The target was a bacterial DUF4258 domain-containing protein.

Target sequence: MKHTHYFETDVLHRRPEIKLEWLEEAILYPDKKAVQENGRIRFWKWIDEAQKYLRVITLEDGETIHNAFFDRGFKR

Starting minibinder sequence: QMTIKELVKKAQENGGVPSSKVLQEFVEAIKAESGKTFTRVQVLDAWDHGGPNEEEAEKALRAFIKKNQ

Predicted complex (target, then binder):
């Protein structure tokens, strides 16, 4: 699984509760997916274990993870 | 003209996804507050370093503004 330097050095340290398998699930089997104006891609996935939506942002390749967090405002 | 803080709140209330229009409003608010000129794409790049709440979102934008230019 590929990720940016920012994700590795900042995001993972700030949010250690996010499991790597949840990131893979969000990218492979998203509940929603959208391309951003800057070319990055947003993915949302409901995580039963956490009872929350996980937002994952990748680079334009849809594979390299840049940011991830549990989304409070997302509604299906 | 809305302030940066007001625009962060507006974007977070819209599911944490600023529209093209809101991104342009950010560009104008940043210019008004800081004198710095960014594109919508640069603002969205900064937004992508945010988080789930207004505090983390605003912090990411302000860090970007301070660091660039």
């Amino acid at each position: 699984m590929k990720h940016t330097h920012y994700f590795e050095t900042d995001v993972l340290h700030r949010r250690p509760e996010i499991k790597l398998e949840w990131l893979e699930e969000a990218i492979l089997y998203p509940d929603k997916k959208a391309v951003q104006e800057n070319g990055r891609i947003r993915f949302w996935k409901w995580i039963d274990e956490a009872q929350k939506y996980l937002r994952v942002i990748t680079l334009e390749d849809g594979e390299t993870i840049h940011n991830a967090f549990f989304d409070r405002g997302f509604k299906r | 003209q809305m302030t940066i803080k007001e625009l962060v709140k507006k974007a977070q209330e819209n599911g944490g996804v600023p529209s093209s229009k809101v991104l342009q409003e950010f560009v104008e608010a940043i210019k008004a507050e800081s004198g710095k000129t960014f594109t919508r794409v640069q603002v969205l790049d900064a937004w992508d370093h945010g988080g789930p709440n207004e505090e983390e979102a605003e912090k990411a934008l302000r860090a970007f503004i301070k660091k660039n230019q």

Every structure and binding outcome described here was predicted by computer, and none was measured.

The first candidate was H49E, in the binder's third helix, where the histidine lay against target Y6 and H66 and hydrogen-bonded to both, with the Y6 bond involving backbone. The mutation presumably made the binder superior to its parent, the starting design. Glutamate kept the same contacts, while binder D45 and D48 lost some contact with target R40. The contacts don't explain the gain, though an extra negative charge may have suited this arginine-rich site. H49E was carried forward.

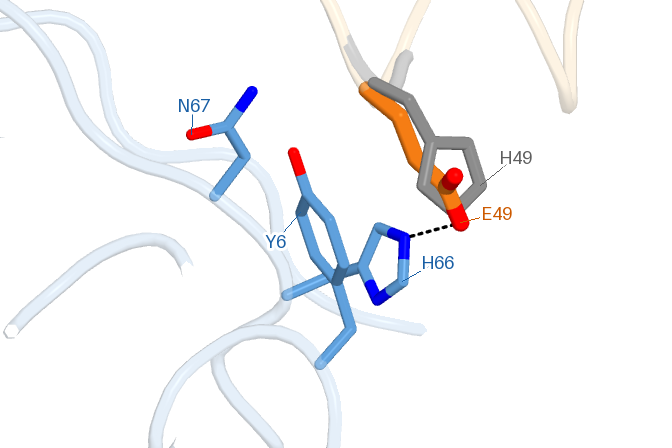
H49E with target Y6, H66 and N67, showing the old side chain in gray, the new one in orange and target residues in blue. The close-ups each come from a single predicted structure, whose polar contacts are dashed; a bond that most other predictions lack is treated as absent in the text.

Next came R40K/F64L. Binder R40, in helix 3, rested against target E37 and formed a salt bridge with it, while F64, in helix 4, had no lasting target contact. With both mutations in place, the binder was predicted to underperform the parent badly. Lysine kept the bridge without the packing, and binder D45 gained a backbone hydrogen bond to target R40. The smaller residue at 64 may have loosened the binder's fold, but this candidate alone couldn't separate the two effects.

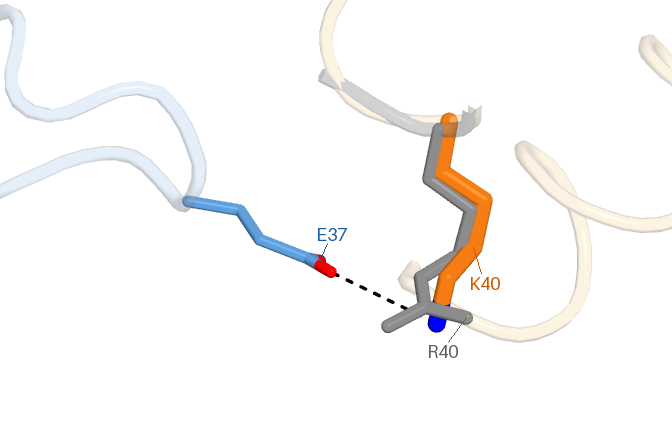
The binder's R40K mutation beside target E37.

L23P/L44K changed a helix 2 leucine that grazed target E37 and a helix 3 leucine that lay across target Q36, E37 and N38. In this variant, the predicted hold on the target was far weaker. No reliable bound arrangement emerged. Proline could have disrupted helix 2, lysine could have spoiled a close fit, or both.

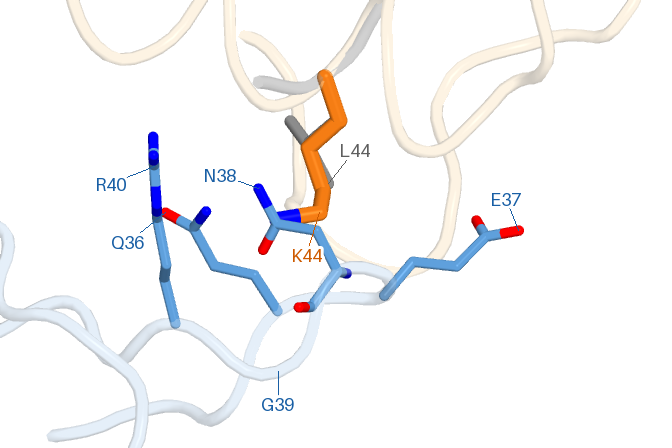
L44K laid onto the parent's pose, near target Q36, E37, N38 and R40.

G50S altered a loop glycine that made a backbone hydrogen bond to target N67. In predicted binding, it left the design about on par with the parent. Serine kept that bond and added no contact, so its side chain apparently had little to offer. The parent remained the H49E design.

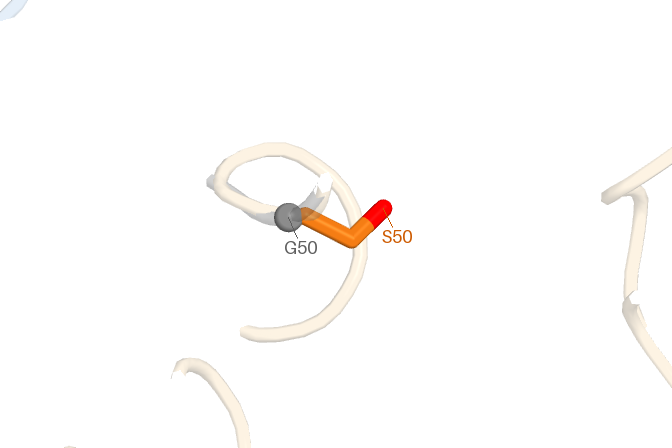
G50S, with no target residue near enough to be drawn.

V17I/R40K combined a change to the loop valine touching target R42 and W44 with one to the binder arginine paired with target E37. With these in place, the binder was predicted to outperform the parent. Isoleucine kept both of valine's partners, and lysine held the salt bridge but lost the packing. The extra carbon at 17 plausibly filled the space against the target's tryptophan and arginine better, though the pair alone couldn't establish that. Both mutations joined H49E in the parent.

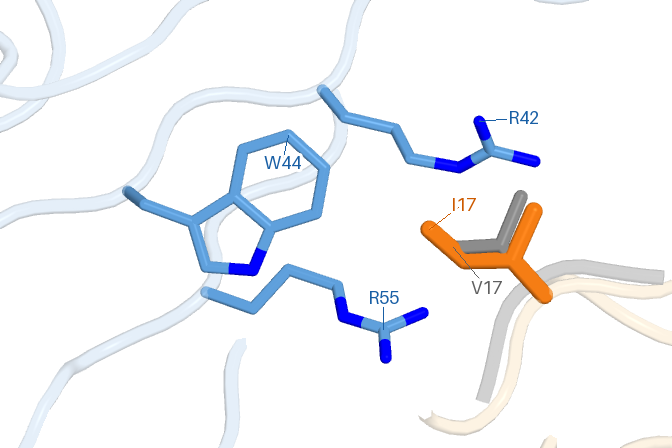
V17I with target R42, W44 and R55.

G16A/K40N replaced a loop glycine that had a backbone hydrogen bond to target R55, along with the lysine bridging to target E37. The variant's modelled grip was much weaker. Both interactions disappeared, leaving alanine just brushing target R42 and asparagine just brushing E37. New links from binder D48 to target R42 and binder G50 to target R15 evidently didn't compensate. The loop may have needed glycine's flexibility, and losing the positive charge may also have hurt.

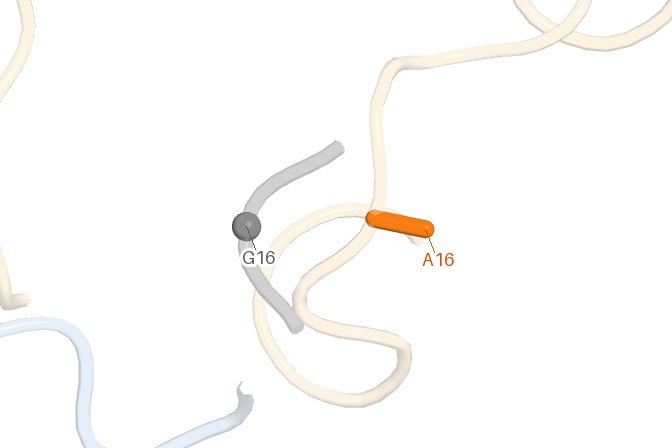
G16A with the old binder laid onto the new pose and no target residue close enough to draw.

D45A removed a helix 3 aspartate that hydrogen-bonded to target N38. This presumably made the binder far inferior to the parent. It could no longer be placed on the target with confidence. Alanine's side chain cannot hydrogen-bond, so the result suggested that this polar contact helped position the helix.

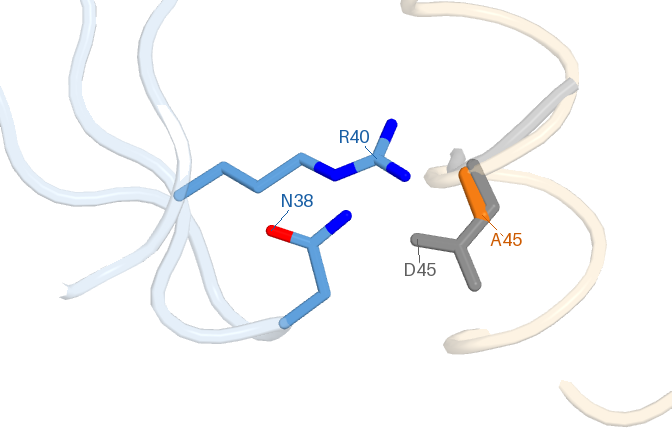
D45A with target N38 and R40.

I17L swapped the loop isoleucine lying on target R42 and W44 for its isomer. With leucine there, the binder was predicted to fall far short of the parent. The side chain left W44 and touched target Q36 and R42, while binder G16 moved its backbone bond from target R55 to R42. Binder L44 and D48 also picked up contacts. Hydrophobicity apparently wasn't enough: branching next to the backbone, as in valine and isoleucine, may have kept the loop seated on the tryptophan.

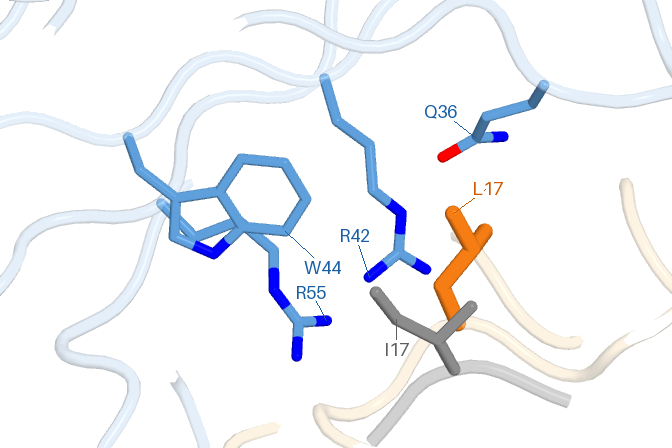
I17L among target Q36, R42, W44 and R55.

L44D/P52G changed the leucine resting on target E37 and N38 and a loop proline resting on target F69. The expected hold on the target was far weaker. There was no dependable pose to read contacts from. Each mutation removed a nonpolar packing surface, so either could have been responsible.

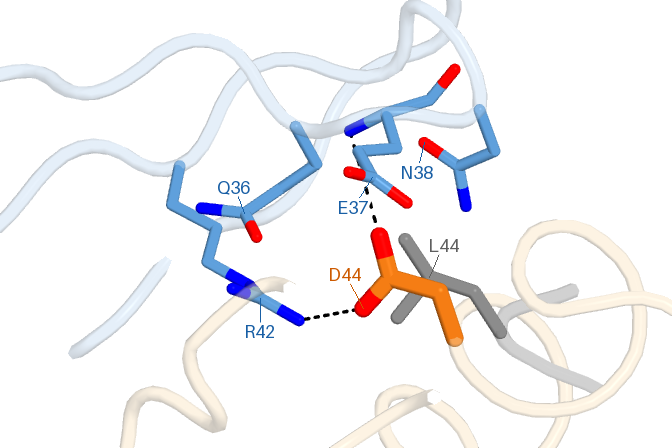
The L44D mutation of the pair, with target Q36, E37, N38 and R42.

L44D was then tried alone, replacing the same contact with target E37 and N38 while sparing the proline. Predicted binding was far inferior to the parent's. Again no convincing complex formed, so this mutation sufficed to do the damage. Aspartate probably gave up leucine's packing while putting a negative charge beside target E37.

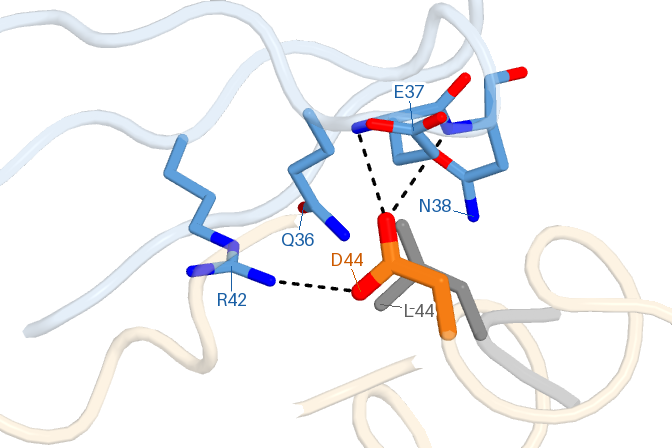
L44D alone, with target Q36, E37, N38 and R42.

L44R put the opposite charge in place of that leucine beside target E37 and N38. With it in place, the binder was computed to underperform the parent by a wide margin. Its position on the target became uncertain. Since both charges failed, the loss of a compact nonpolar side chain seemed a better explanation than repulsion alone.

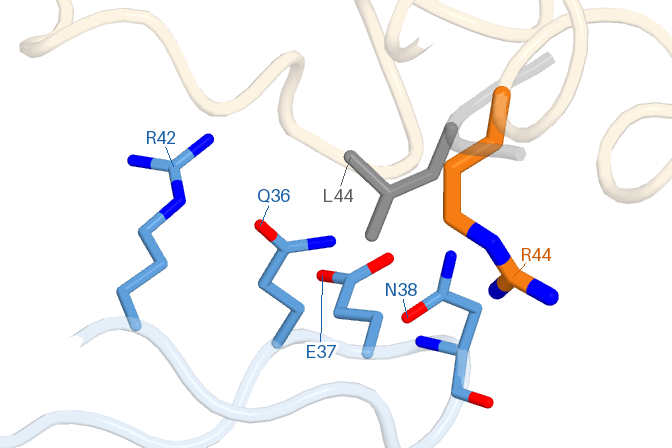
L44R with target Q36, E37, N38 and R42.

P52R replaced only the loop proline that sat against target F69. This variant's predicted hold was much weaker, and no trustworthy pose was found. Proline both stiffens loops and stacks well on aromatic rings. Arginine probably sacrificed those advantages while adding positive charge near several target arginines.

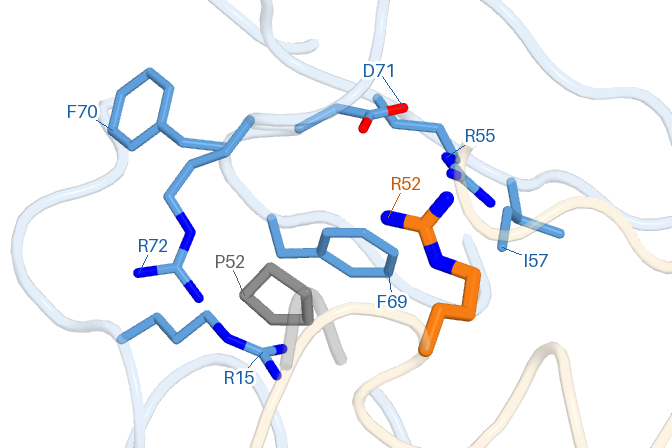
P52R laid onto the parent's pose, with target residues including R15, R55, F69 and D71.

I17D put an acid where isoleucine had touched target R42 and W44. It presumably left the binder far inferior to the parent. Aspartate still met R42 and formed a salt bridge with it, but lost W44. As with leucine, the drop coincided with leaving the tryptophan, which suggested that this packing was worth more than a new charge pair.

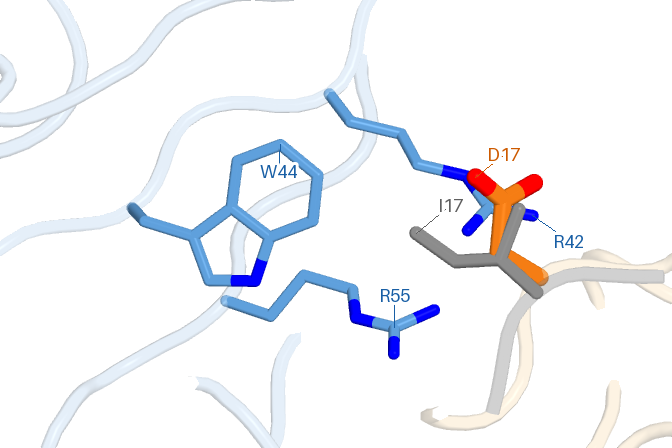
I17D with target R42, W44 and R55.

L44F offered target E37 and N38 an aromatic ring in place of the leucine they had contacted. With that change, the binder was predicted to trail the parent badly. It had no well-defined bound position. Nonpolar character evidently wasn't sufficient here either, and the spot probably required something close to leucine's size and shape.

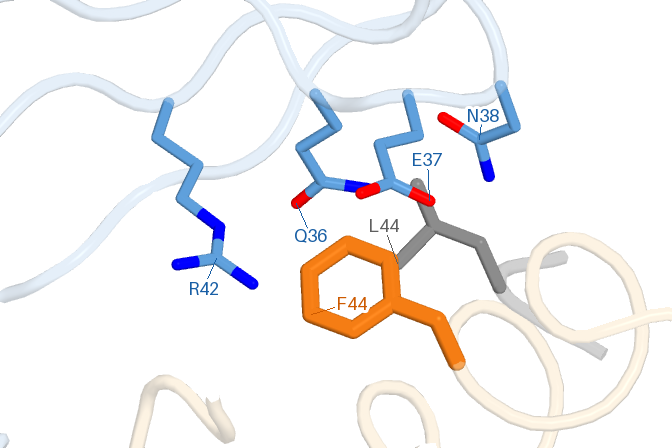
L44F with target Q36, E37, N38 and R42.

K40R restored the binder's original residue at the salt bridge to target E37. The computed hold was essentially unchanged. Arginine made the same bridge, so either positive side chain seemed to serve, and the parent kept lysine. In hindsight, this pointed to V17I as the source of the V17I/R40K gain and to F64L as the likely problem in R40K/F64L.

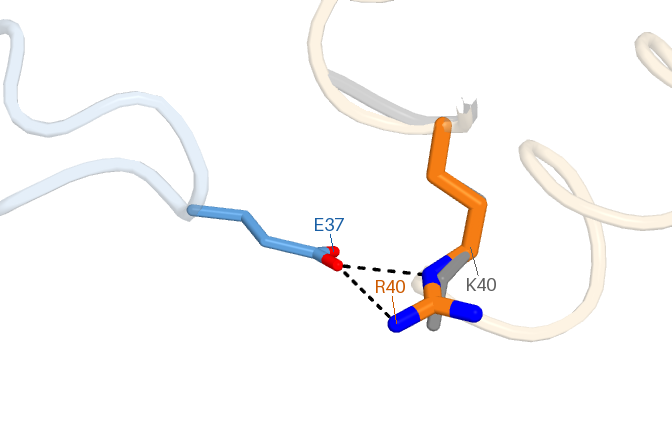
The binder's K40R mutation beside target E37.

L23Y/V41N changed the helix 2 leucine that skimmed target E37 and a helix 3 valine that leaned on target N38. The pair presumably made the binder much inferior to the parent. No reliable interface remained to inspect. Tyrosine might have crowded its surroundings, or asparagine might have lost valine's snug contact, but neither mutation was tested alone.

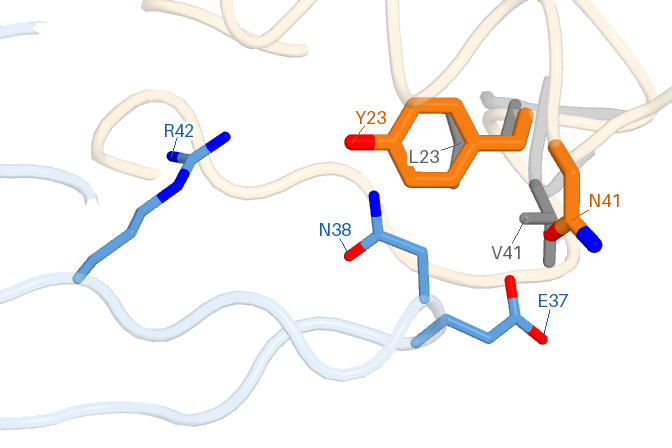
V41N and L23Y with target E37, N38 and R42.

Q12F changed a helix 1 glutamine that made no consistent contact with the target. With phenylalanine in place, the binder was predicted to outperform the parent. The new residue made no steady contact either, and binder G16 lost its backbone bond to target R55, so the contacts don't account for the improvement. An effect on the binder's own fold was possible. Q12F was kept.

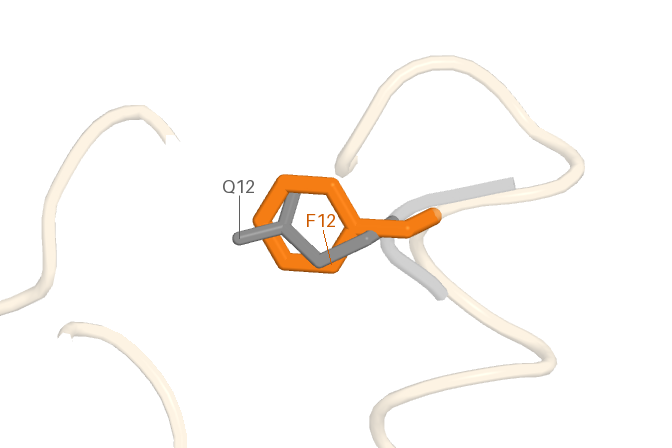
Q12F, with no target residue near enough to be drawn.

The best design overall was therefore Q12F/V17I/R40K/H49E. It was predicted to bind far better than the starting design, with a confidently modelled interface.

Final sequence: QMTIKELVKKAFENGGIPSSKVLQEFVEAIKAESGKTFTKVQVLDAWDEGGPNEEEAEKALRAFIKKNQ

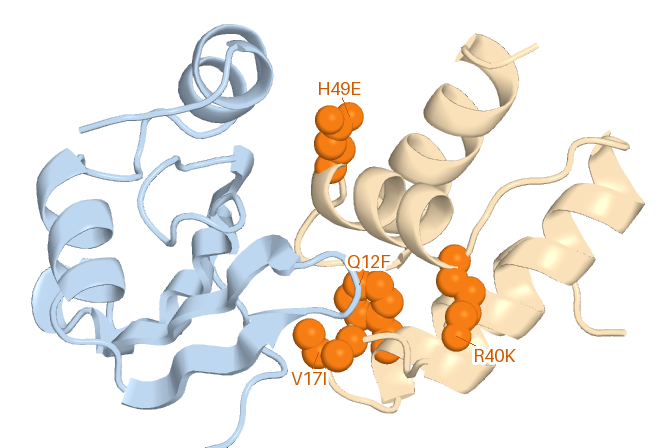
The final complex, with the target in pale blue, the binder in pale orange and side chains that differ from the start as orange spheres.

For this target, the predictions favored an interface built on binder helix 3. That meant lysine or arginine at 40 to pair with target E37, leucine at 44 against target E37 and N38, and aspartate at 45 to hydrogen-bond to N38. At 49, glutamate was preferred to histidine beside target Y6 and H66. In the binder's loops, they favored a beta-branched nonpolar residue at 17, preferably isoleucine, on target R42 and W44, and proline at 52 on target F69. Glycine and serine at 50 both preserved the backbone bond to target N67, and phenylalanine at 12 helped without a steady contact.

Other contacts in the final model were never tested individually, so keeping them is the cautious choice. Binder D48 reached target Q36, N38, R40, I57 and N67, while binder G15, S20, V41 and E56 met target R55, E37, N38 and R15, respectively.

The predictions disfavored charge or an aromatic ring at binder position 44, alanine at 45, arginine at 52, and replacements at 17 that abandoned target W44, even for a salt bridge. Mutations at binder G16, L23, V41 and F64, and the loss of charge at 40, fared badly too, but were tried only in pairs and so remained suspects.